Mutating an antibody Fv against a helix-turn-helix transcriptional regulator from an Acidobacteriota bacterium

Target sequence: MKHIQDYYAALLGEFEQVVLLSLLRLGNGTFGAAIRRDIQERIGRELPVSVVYVTLTRMEKKGFVKSYVGEPTKKRGGRRRRHYLIDTPGEHALGRSYRALRRMSEGLEDRLALL

Starting Fv, numbered sequentially along each chain: VH: EVKLHQSGAELVNPGASVKISCKAPGYNISKFDLEWVKQRPGHGLEWIGEIDNENGETNYNEKFKDKATFTADTSSNTAYMQLSSLTSDDSAVYYCAKNEINYWGQGTTVTVSS VL: DIELTQSPSSMYASLGERVTITCKASQDIQKVHNWFQQKPGKSPKTLIYHRQYLGDGVPSRFSGSGSGQDYSLIISSLEFEDMGIYYCLQYSDDTYTFGGGTKLELK

All structures here are computed, and every effect on binding is a model's judgment of the interface rather than a measurement.

1. The first variant is VL Y53L, in CDR-L2, where the tyrosine lies against target strand residues Tyr68 and Leu85. It is predicted to bind worse than the starting design, which remains the parent sequence. The model cannot place this variant with confidence, so new contacts are unknown. A flat ring may suit this surface better than a branched side chain.

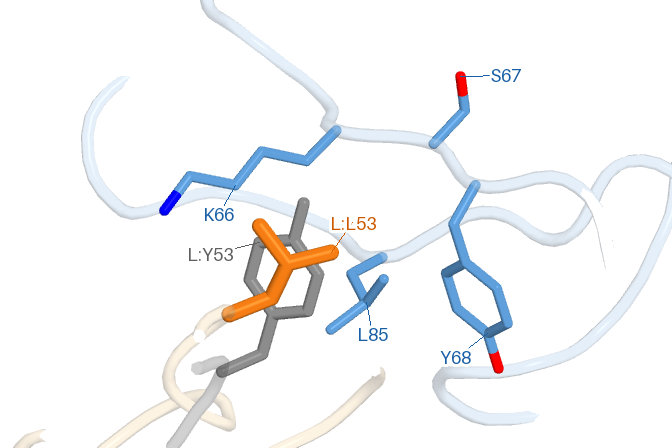
VL Y53L beside target Tyr68 and Leu85, with the old side chain gray, the new one orange and target residues blue. Each close-up shows one of several predicted models, with close polar atoms joined by dashes; the text goes by what most predictions agree on, which may be fewer bonds.

2. VH L34T changes a CDR-H1 leucine that has no lasting contact with the target. Computed binding goes up sharply, and this becomes the parent sequence. The threonine makes no steady contact either, but VH Ser30 gains a backbone hydrogen bond with target Arg37, and VH Lys31 reaches target Leu26 and Asp38. The effect is probably indirect, through the shape of the loop.

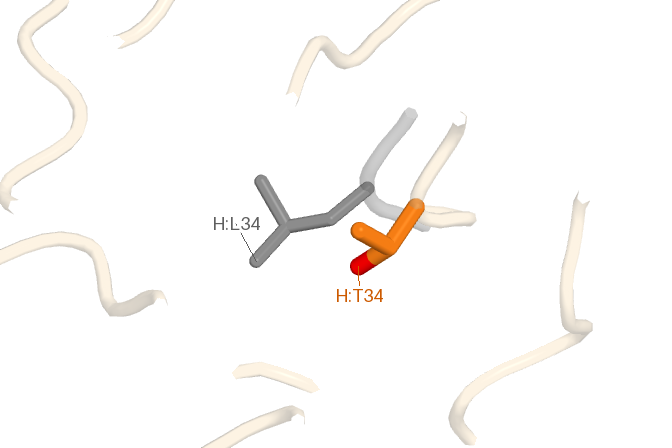
VH L34T, with no target residue near enough to draw.

3. VH G26A comes with VH D52S. The CDR-H1 glycine has a backbone hydrogen bond with target Arg42, while the CDR-H2 aspartate touches target Lys75 and pairs with Arg81. The predicted effect is strongly negative, and both are dropped. Neither new residue holds a contact, and the Fv docks differently. Losing an acid beside basic residues is a plausible cause, though the mutations cannot be separated.

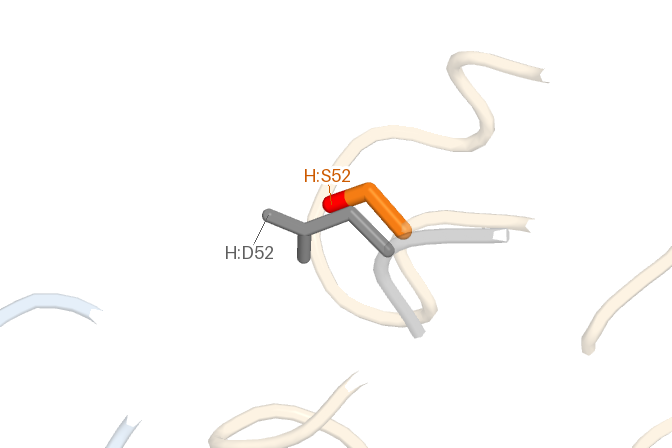
VH D52S, with the old binder overlaid on the new pose and no target residue within drawing range.

4. Next are VH K31F, VL H33K and VL Y53H. VH Lys31 forms salt bridges with target Asp38 and Glu41 but sits near the like charge of Arg42. VL His33, in CDR-L1, has no steady partner, and VL Tyr53 now touches target Lys66 and Leu85. Predicted affinity is higher, so all three enter the parent sequence. VH Phe31 covers target Leu26, Ala34, Arg37 and Asp38, VL Lys33 reaches Glu71, and VL His53 meets Tyr68 and Leu85. Relieved repulsion and a lysine beside an acid may both help.

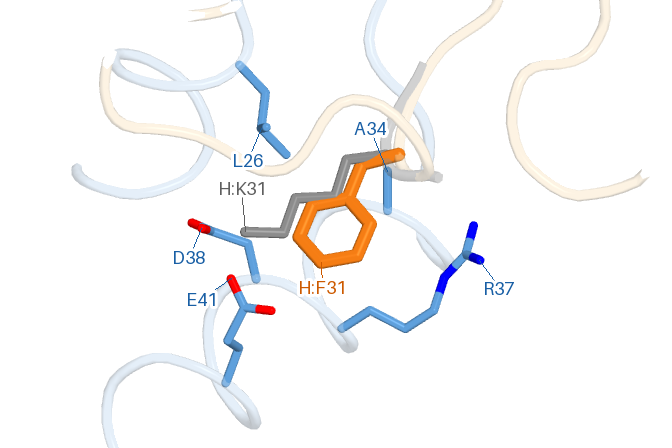
VH K31F among target Leu26, Ala34, Arg37, Asp38 and Glu41.

5. VH G26S revisits the glycine bonded to target Arg42, and VH Y103S replaces a CDR-H3 tyrosine that rests on target Gly27 and hydrogen-bonds to the Asn28 backbone. The pair is predicted to destabilize the complex and is discarded. VH Ser26 keeps its bond, whereas VH Ser103 loses both contacts, making the missing ring the likelier cause.

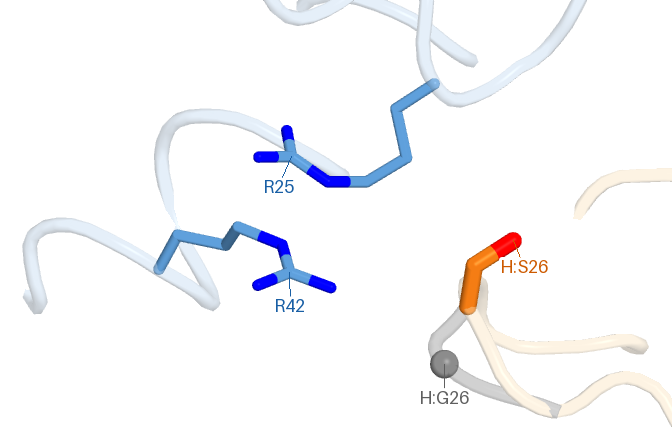
VH G26S near target Arg25 and Arg42.

6. This variant combines VH E50F, T58Q and Y103K. In CDR-H2, VH Glu50 forms a salt bridge with target Lys75, which VH Thr58 only grazes. VH Tyr103 holds target Gly27 and Asn28. Computed binding goes down steeply, and the parent sequence stays. No replacement keeps a steady contact, and VH Asp33 and Asp52 also lose contacts with target Lys75. Disrupting the acidic cluster around that lysine probably adds to the cost of losing the tyrosine.

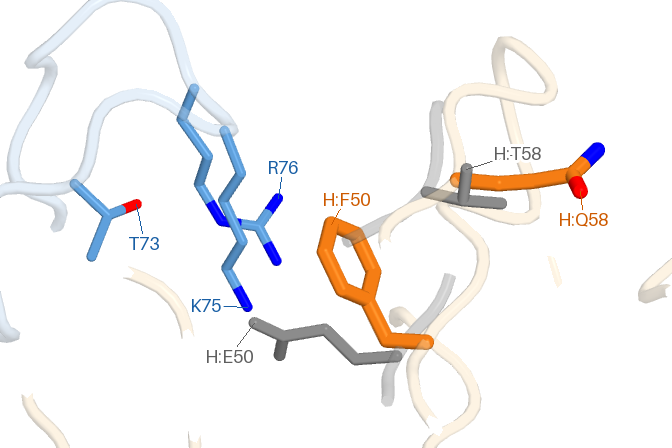
VH E50F and T58Q with target Thr73, Lys75 and Arg76.

7. VH S30K, F31L and E50D alter, respectively, a serine brushing target Arg37, the ring over target Leu26 and the Ala34–Asp38 helix surface, and a partner of target Lys75. Predicted affinity is essentially unchanged, and none is kept. VH Leu31 covers the same residues, and VH Asp50 preserves the salt bridge. VH Lys30 pairs with target Glu41 but approaches Arg37, so attraction and repulsion may cancel.

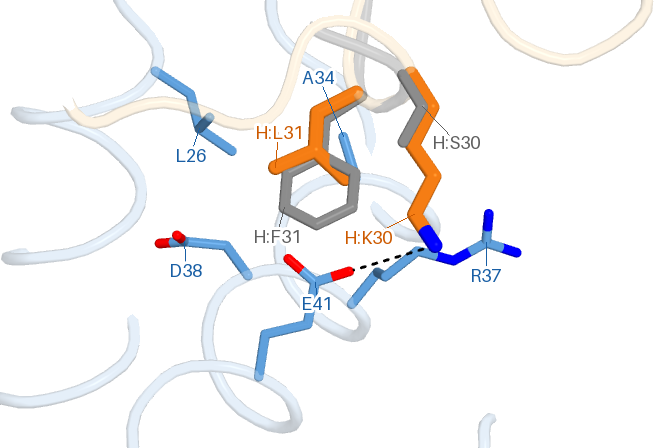
VH F31L and S30K facing target Leu26, Ala34, Arg37, Asp38 and Glu41.

8. VL Y49V replaces a framework tyrosine that hydrogen-bonds to target Asn28 and lies against Tyr68 and Leu85. The predicted effect is neutral, leaving the parent sequence in place. The valine retains only target Leu85, but new contacts elsewhere, including a hydrogen bond from VH Glu100 to target Tyr68, may compensate.

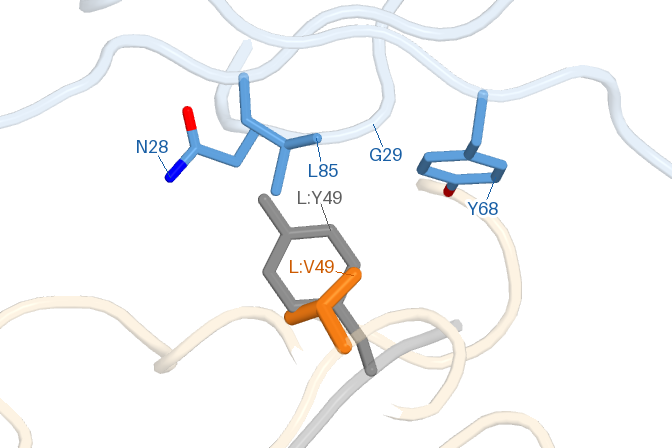
VL Y49V with target Asn28, Gly29, Tyr68 and Leu85.

9. VH G26L, S30N and E100T change the glycine at target Arg42, the serine skimming Arg37, and a CDR-H3 glutamate resting on His83. Computed binding holds level, and the set is not adopted. VH Leu26 keeps the backbone bond and adds target Arg25, VH Asn30 makes a backbone bond with Arg37, and VH Thr100 hardly reaches His83. Since any side chain leaves the backbone available, glycine seems unnecessary at VH 26.

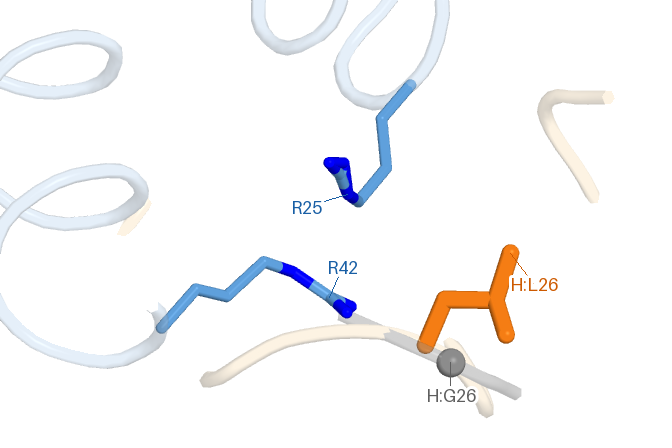
VH G26L beside target Arg25 and Arg42.

10. VH N59Q and VL H50D affect a CDR-H2 asparagine touching target Lys74 and a CDR-L2 histidine touching Tyr68. The variant is predicted to bind about as well as the parent sequence, which stands. VL Asp50 still meets target Tyr68, and VH Gln59 hydrogen-bonds to Thr73 and the Lys74 backbone. VL Asp94 loses its bond to that backbone, perhaps making this an even trade.

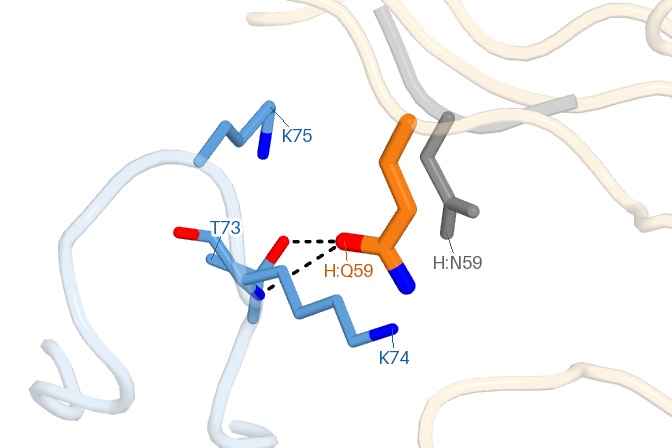
VH N59Q with target Thr73, Lys74 and Lys75.

11. VH E100S accompanies VL Y49S and H50K. The old residues contact, in turn, target His83, the Asn28/Tyr68/Leu85 patch, and Tyr68. Predicted affinity is much lower, and all are rejected. VH Ser100 loses its contact and VL Ser49 scarcely reaches target Leu85, although VL Lys50 stays on Tyr68. Each position accepted another substitution earlier, so these particular side chains, or their combination, may leave the strand surface poorly covered.

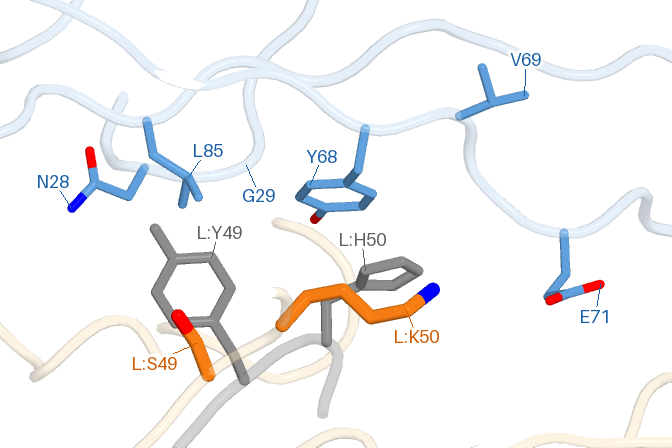
VL Y49S and H50K near target Asn28, Tyr68, Glu71 and Leu85.

12. VH F31S removes the ring covering target Leu26, Ala34, Arg37 and Asp38, and VL H53Y restores tyrosine where histidine touches Tyr68 and Leu85. Together they are predicted to stabilize the complex, giving a new parent sequence. VL Tyr53 keeps both partners, while VH Ser31 touches only target Ala34. VH Asn28 and Ser30 settle against target Glu41 and Arg37, and VL Lys33 forms a salt bridge with Glu71. A smaller residue may let CDR-H1 sit closer, but neither mutation is tested alone.

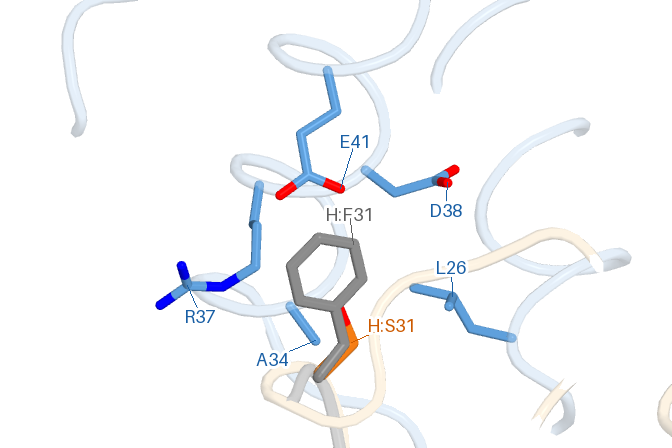
VH F31S opposite target Leu26, Ala34, Arg37, Asp38 and Glu41.

13. VH Y27E replaces a CDR-H1 ring lying against target Arg25 and Leu26. Computed binding barely moves, and the tyrosine is retained. The glutamate keeps only the target Leu26 contact, suggesting that packing on Arg25 contributes little.

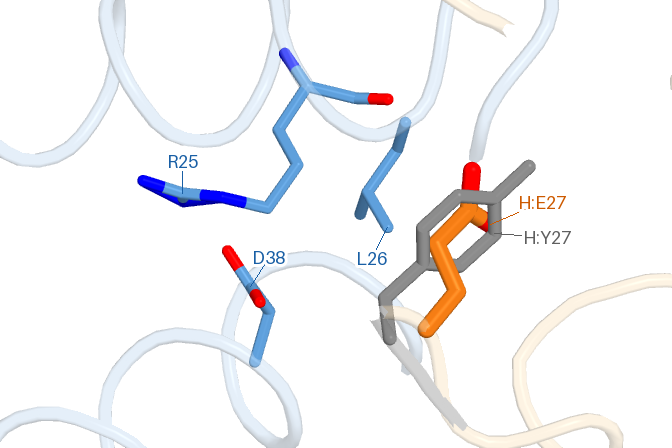
VH Y27E with target Arg25, Leu26 and Asp38.

14. VH N28L is paired with VL R51K. The asparagine touches target Arg37 and hydrogen-bonds to Glu41, and the CDR-L2 arginine forms a salt bridge with target Glu71. No clear change in binding is predicted, so the parent sequence persists. VH Leu28 still touches target Glu41, while VL Lys51 has no steady partner. The lost polar contacts appear dispensable.

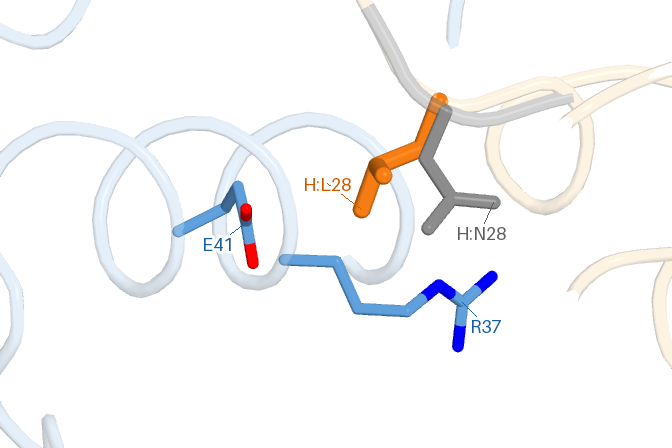
VH N28L beside target Arg37 and Glu41.

15. VL Y53R and D94N change the ring on target Tyr68 and Leu85 and a CDR-L3 aspartate bonded to the Lys74 backbone. The predicted effect is negative, and neither is kept. VL Asn94 preserves its contacts, but VL Arg53 leaves target Tyr68 and approaches Lys66, and VL Lys33 loses Glu71. Repulsion and the lost ring are likely contributors.

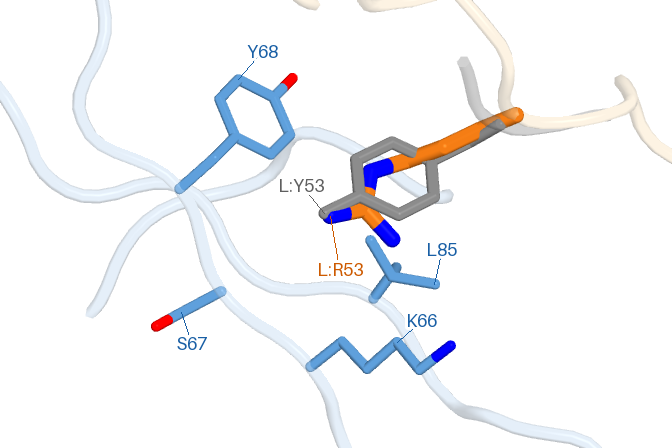
VL Y53R with target Lys66, Ser67, Tyr68 and Leu85.

The best design is variant 12, which carries VH K31S, VH L34T and VL H33K. Its modelled interface is confident, and it is predicted to bind far better than the starting design.

Final sequence: VH: EVKLHQSGAELVNPGASVKISCKAPGYNISSFDTEWVKQRPGHGLEWIGEIDNENGETNYNEKFKDKATFTADTSSNTAYMQLSSLTSDDSAVYYCAKNEINYWGQGTTVTVSS VL: DIELTQSPSSMYASLGERVTITCKASQDIQKVKNWFQQKPGKSPKTLIYHRQYLGDGVPSRFSGSGSGQDYSLIISSLEFEDMGIYYCLQYSDDTYTFGGGTKLELK

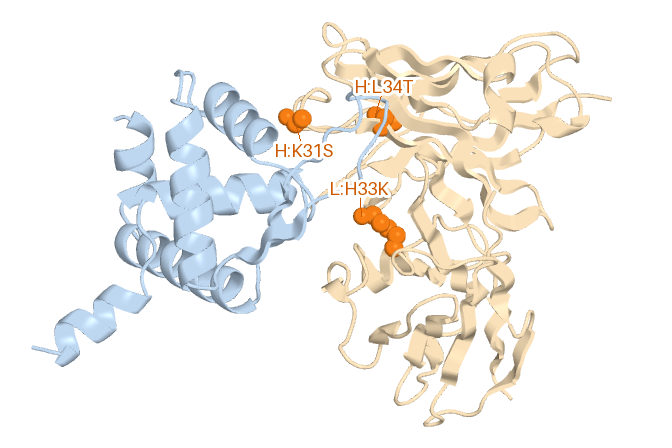
The final complex, with the target pale blue, the binder pale orange and side chains that differ from the start as orange spheres.

For this target, the predictions favor acids at VH 33, 50 and 52 around target Lys75, Arg76 and Arg81, with either Glu or Asp at VH 50. VH Lys98, Asn99, Asn102 and Tyr103 hold the target's Leu26–Asn28 backbone, and both variants lacking that tyrosine fare worse. An aromatic ring, preferably tyrosine, suits VL 53 over target Tyr68 and Leu85, and VL Lys33 complements target Glu71. In CDR-H1, threonine at VH 34 brings the only gain traceable to one mutation, and a small serine fits at VH 31, although both Phe and Leu are accommodated.

The predictions argue against removing the CDR-H2 acids, putting leucine or arginine at VL 53, or combining serines at VL 49 and VH 100 with lysine at VL 50.